# Shaping a minibinder against a TetR/AcrR ligand-binding domain

The target is the C-terminal ligand-binding domain of a TetR/AcrR family transcriptional regulator from Mycobacteriaceae. Its site is largely helical, with aromatic and aliphatic side chains bordered by basic ones.

Target sequence: MVLYAAVGELAAKNVGAFNLDGVAARAGVDVLTIKQLWANAPELFTAALLAFAKKYMPIPDTGTLRGDMLQFAKSYALCFNSPIGRRLLDTLIVKPEDWDVAGSREHFLAGRREALTGMVRRGIERGECSEDTDPVLLIDMLCSCLGTPLLFYDLPVTDEHCEYVVDLMLNGVRRR

Starting binder, a 72-residue minibinder: STFEKHFKKLVKALEKRDVDDVALALMYIKDDSSDDEFKKAVKKTKDKAKANGGDSKSKEILKAAEFVEKQD

Predicted structure:
Amino acid sequence: MVLYAAVGELAAKNVGAFNLDGVAARAGVDVLTIKQLWANAPELFTAALLAFAKKYMPIPDTGTLRGDMLQFAKSYALCFNSPIGRRLLDTLIVKPEDWDVAGSREHFLAGRREALTGMVRRGIERGECSEDTDPVLLIDMLCSCLGTPLLFYDLPVTDEHCEYVVDLMLNGVRRR
Amino acid sequence: STFEKHFKKLVKALEKRDVDDVALALMYIKDDSSDDEFKKAVKKTKDKAKANGGDSKSKEILKAAEFVEKQD
């Protein structure tokens, strides 16, 4: 209940305007109820984004690197092609002036990025790409290539685009 | 019931044409309700959006419904 209301507040407002009172109003609960679970707005912000990402962009484990990257790319596209997902993406790319909120945003993004490297590390262990593959760079390239149509050109990410990007990246990774 | 509560919120969001509140109401219904109840909510959403003649908000409402519907 509260976490979806927090997502709604983030989608409707920028990160700097996110506060517990707004979430309480959207959830239809007393703000003191929220404070029992989350001490402040940055904690609720982080919890809401983690819960949303876990549910709507789960990190795949399909048994192959291609399967994992492709399934993730399609979940990314499905989420951020949607209006609420796009507004969340827009909110997250804007660096807020409030350093407390900026720190929580950066912590969420860094933790999410590191968790995604698991797909690449498993692929290296299975011999699907070279041991010299940089897991963080590969994730950054994937997310950047998927995000560019949305952020700069207001174009949806298609399944064909997901497949092309993933195959291009994996063909580019050297194997010893 | 919990479904009736979230369905009432869905109807309100559709009347206001609030795209994100439509998506959130559908997410609550999908999490909390039977497949038949969710299908009823999706049908209501799509019918209402189509009745408005295909303007940009109607297209966004349809995209919101499709997003929630495609979750598994």

Nothing here is measured in a laboratory: all structures and all effects on binding are computed. Each design mutates the baseline, meaning the best binder up to that point. Initially, the binder's helix 2 lies across the target's Y4 and I84, while its helix 4 meets the target's Y56, L78 and P83.

## Helix 2 and the C-terminal loop

The Y28->F mutant looks like a large step backward in predicted binding. In helix 2, Y28 rests against the target's M1 and Y4 and hydrogen-bonds to the M1 backbone. The mutant has no reliable pose, and since phenylalanine lacks only the hydroxyl, a polar group may matter here.

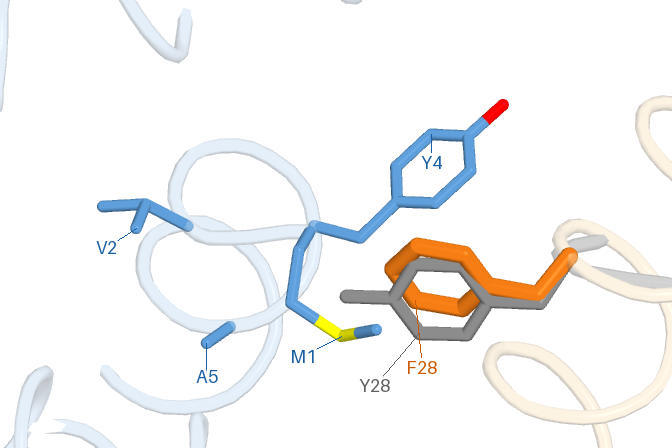
Y28->F is overlaid on the earlier pose near target M1 and Y4, with the old side chain gray, the new one orange and target residues blue. Each close-up shows one of several predicted models, with close polar atoms joined by dashes; the text counts only contacts that most of the models share.

For K9->H with Q71->E, the predicted effect is strongly unfavorable. In the baseline, K9 of helix 1 grazes the target's M1, and Q71 of the terminal loop lies against the target's Y56. The variant cannot be placed with confidence, and neither mutation can be singled out.

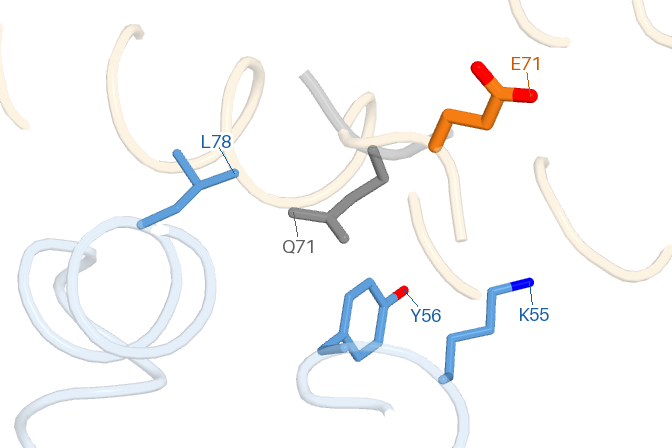
Q71->E is shown with target K55, Y56 and L78.

Between the baseline and the variant carrying Y28->D and Q71->A, the better predicted binder is the variant, which becomes the baseline. D28 gives up the tyrosine's contacts with target M1 but still touches Y4, while the smaller A71 still reaches target Y56. Elsewhere, binder F67 gains target I84, and binder D20 stops packing against target R87 while keeping its salt bridge. Credit belongs to the pair, but position 28 evidently does not require a ring.

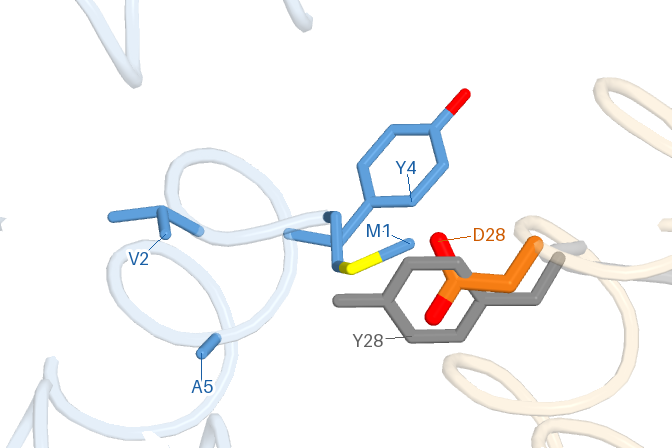
Y28->D is shown with target M1, Y4 and A5.

The L24->I mutant looks like a wash in the prediction and is not retained. In helix 2, leucine touches both Y4 and I84 of the target, whereas isoleucine touches only Y4. Binder D28 picks up target M1, perhaps offsetting the loss.

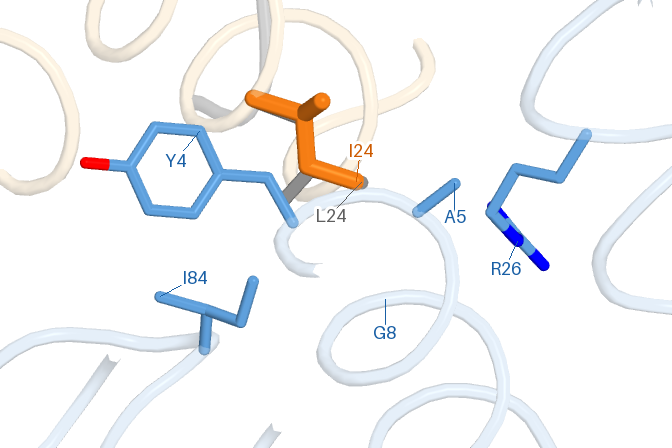
L24->I is shown with target Y4, R26 and I84.

The computed effect of D28->G is sharply unfavorable. Glycine removes the side chain that meets target Y4, and no dependable pose remains. It also tends to loosen helices, which may compound the loss of a polar group.

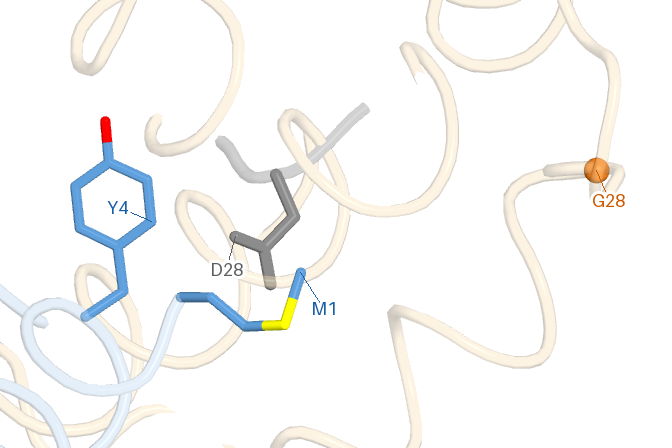
D28->G is overlaid on the earlier pose beside target M1 and Y4.

## Helix 4 and its neighbors

Against the variant with E60->L and A71->F, the baseline is by far the better predicted binder. E60 of helix 4 sits against target P83, and A71 against target Y56. Both become bulky hydrophobic residues and the pose turns uncertain, though this design alone cannot say which is responsible.

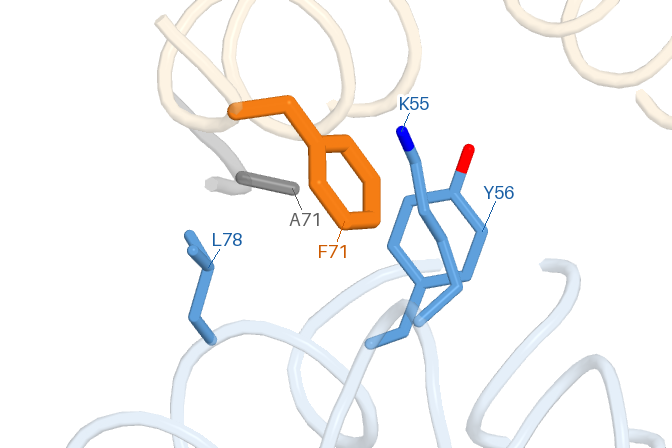
A71->F is overlaid on the earlier pose near target K55, Y56 and L78.

The A64->P mutant looks like a major setback for predicted binding. A64 only brushes target P83, yet the mutant has no credible placement. Proline cannot donate a backbone hydrogen bond, so it probably distorts helix 4.

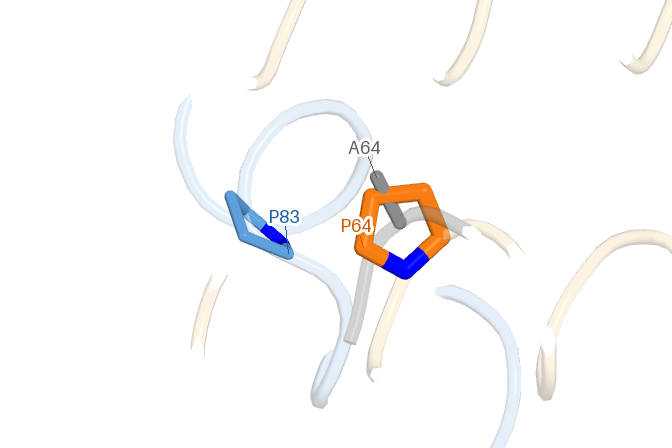
A64->P is shown beside target P83.

Together, D20->M and L24->W have a strongly unfavorable computed effect. In helix 2, D20 touches target I84 and forms a salt bridge with R87, while L24 lies against target Y4 and I84. The variant has no trustworthy pose, which could reflect the lost charge, the bulk of tryptophan or both.

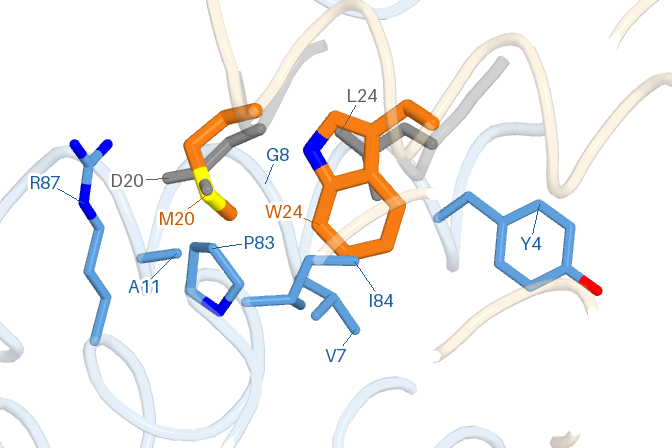
D20->M and L24->W are shown with target Y4, G8, I84 and R87.

Compared with the variant carrying K63->Q and F67->I, the baseline is expected to bind much better. In helix 4, K63 leans on target P83, and F67 nestles among target Y56, L78, C79, S82 and I84. No convincing pose survives. Isoleucine may fill this hollow poorly, although the accompanying mutation prevents a firm attribution.

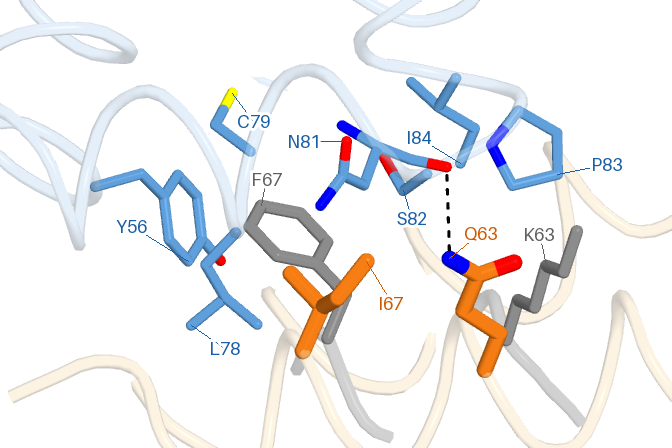
K63->Q and F67->I are shown with target Y56, L78, C79, P83 and I84.

On its own, A71->F looks like a large step backward in predicted binding. The phenylalanine keeps the loop's contact with target Y56 and adds L78, so the contacts do not explain the decline. This mutation could by itself account for the earlier result with E60->L, leaving the effect of that leucine unknown.

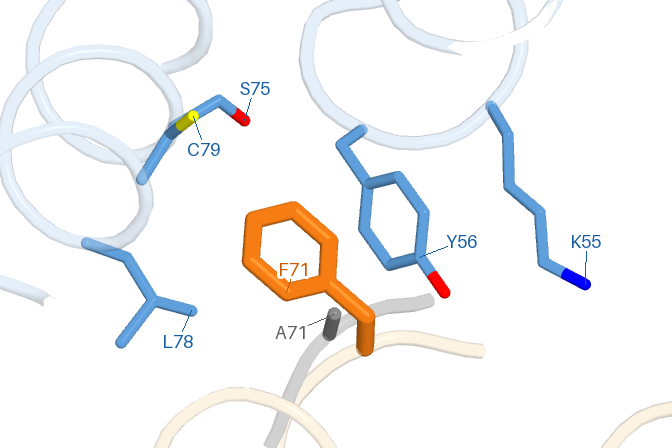
A71->F is shown with target Y56, L78 and C79.

The predicted effect of A64->D is favorable, and the variant becomes the baseline. Where alanine scarcely reaches target P83, aspartate lies against P83 and I84 and hydrogen-bonds to the I84 backbone. These residues begin a target helix, where free backbone amides suit a carboxylate, which plausibly explains the gain. Binder A23, L24 and D28 also gain target I84, G8 and M1, respectively, while binder V19 leaves target P83.

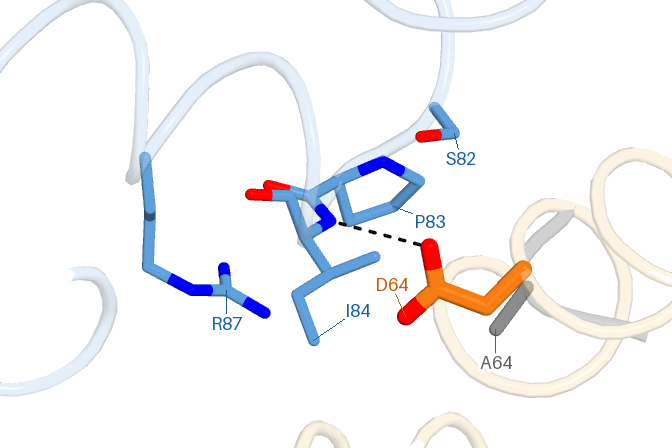
A64->D is shown with target S82, P83, I84 and R87.

## The Y4 patch and the flanking arginines

Set against the variant with L24->A and M27->V, the baseline is much the stronger predicted binder. In helix 2, L24 covers target Y4, G8 and I84, and M27 reaches target Y4, F52 and Y56. With both shortened, the pose is unresolved, perhaps because too little nonpolar surface remains to cover this patch.

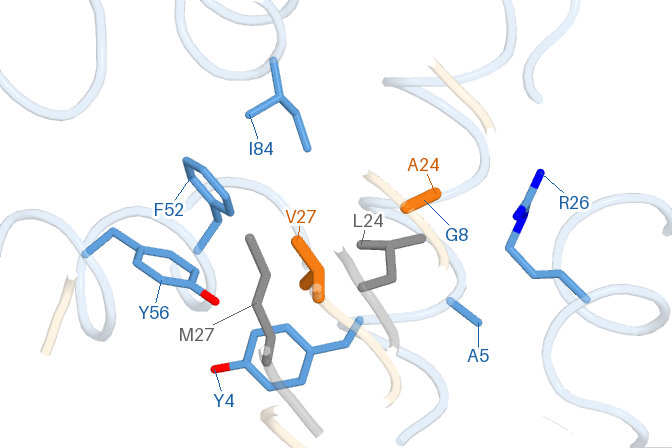
L24->A and M27->V are shown with target Y4, F52, Y56 and I84.

The mutant combining H6->F and L24->I looks like an improvement in predicted binding and becomes the baseline. In helix 1, H6 has no consistent target contact, whereas F6 meets the hydrophobic side chain of target M1. I24 keeps target Y4 and trades G8 and I84 for R26. Binder M27 gains target I84, and binder D28 no longer packs against target M1. The earlier neutral result for L24->I points toward F6, but that baseline lacked D64, so the attribution is tentative.

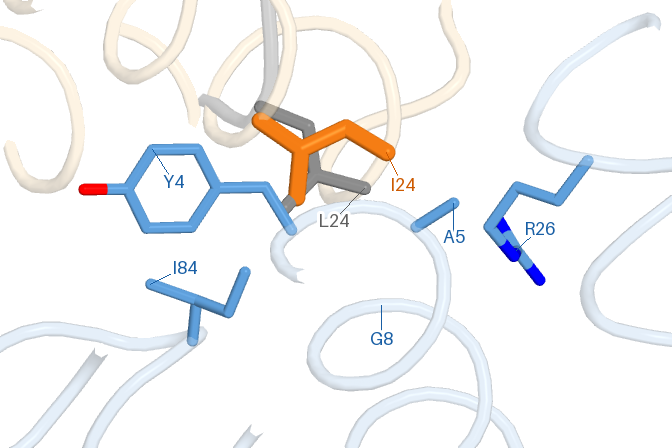
L24->I is shown with target Y4, G8, R26 and I84.

The computed effect of E60->K is unfavorable. In this baseline, E60 of helix 4 touches target P83 and forms a salt bridge with R87. Lysine keeps only the P83 contact, so the lost bridge and a like charge near the arginine are probable causes.

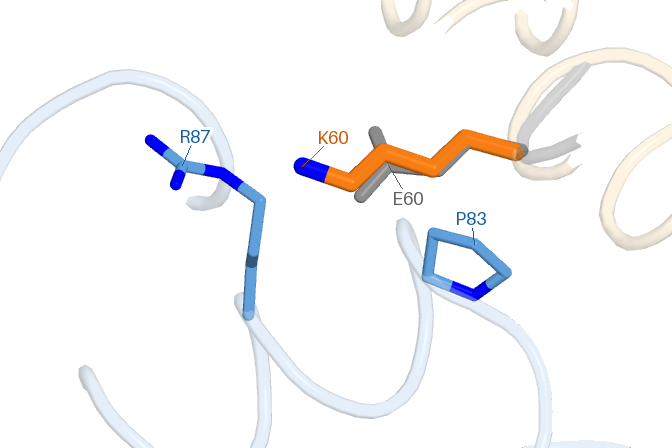
E60->K is shown with target P83 and R87.

Of the baseline and the D21->N variant, neither is the better predicted binder, so D21 stays. In helix 2, its salt bridge with target R26 becomes a hydrogen bond from asparagine. A neutral polar partner appears sufficient for this arginine.

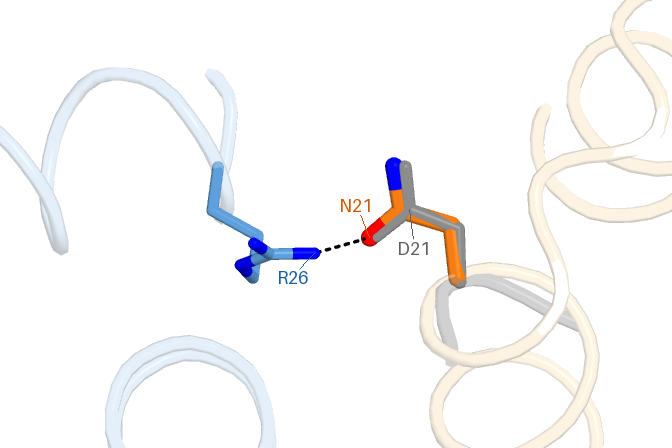
D21->N is shown beside target R26.

The mutant with I24->A and K30->L looks like a steep decline in predicted binding. In helix 2, I24 lies against target Y4 and R26, while K30 just skims target Y56. The variant lacks a reliable pose. Both designs with alanine at 24 fare badly, suggesting a need for bulk, although each carries a second mutation.

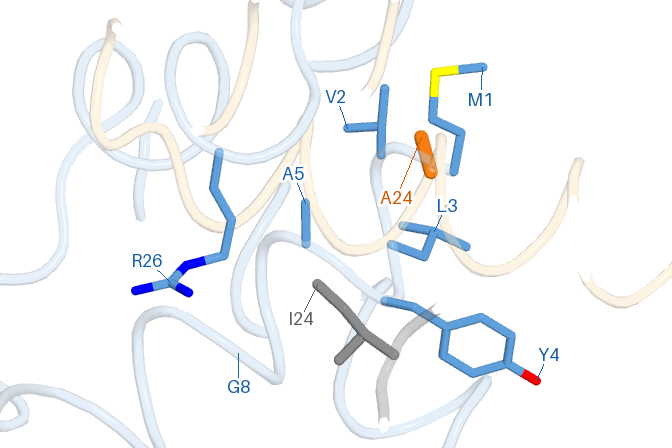
I24->A is overlaid on the earlier pose near target Y4, G8 and R26.

## The resulting interface

The best design carries H6->F, L24->I, Y28->D, A64->D and Q71->A. Its modelled interface is confident, and it is predicted to bind far better than the starting binder.

Final sequence: STFEKFFKKLVKALEKRDVDDVAIALMDIKDDSSDDEFKKAVKKTKDKAKANGGDSKSKEILKDAEFVEKAD

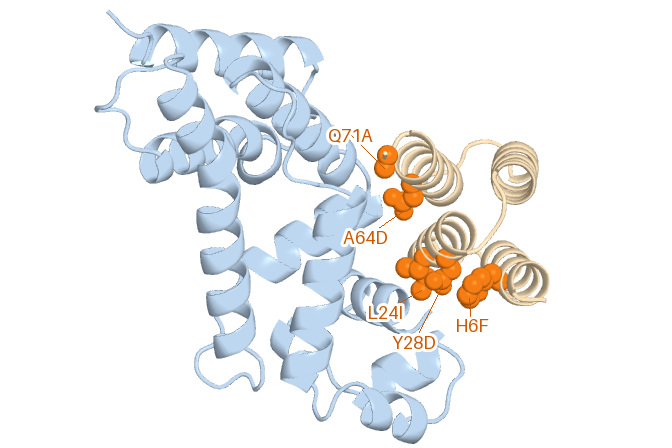
The final complex shows the target in pale blue, the binder in pale orange and side chains that differ from the start as orange spheres.

The predictions favor a hydrophobic center built from binder positions 24, 27 and 67: a medium aliphatic residue against target Y4, a long methionine reaching target Y4, F52, Y56 and I84, and a phenylalanine among target Y56, L78 and C79. Phenylalanine at binder position 6 may help by covering target M1. Evidence for these preferences comes mostly from paired mutations.

Around that center, the predictions favor polar and acidic residues. Binder D64 hydrogen-bonds to the target's I84 backbone and is the only gain isolated by a single mutation. In the final model, binder D28 bonds to the target's M1 backbone, and binder D20 and E60 both pair with target R87. Binder D31, never varied, engages target Y4 and K55, while either aspartate or asparagine at binder position 21 suits target R26.

The predictions disfavor phenylalanine or glycine at binder position 28, lysine at 60, proline at 64 and phenylalanine at 71, where alanine suffices. Less conclusively, they also argue against shrinking the central hydrophobic residues or combining tryptophan at 24 with loss of the acid at 20.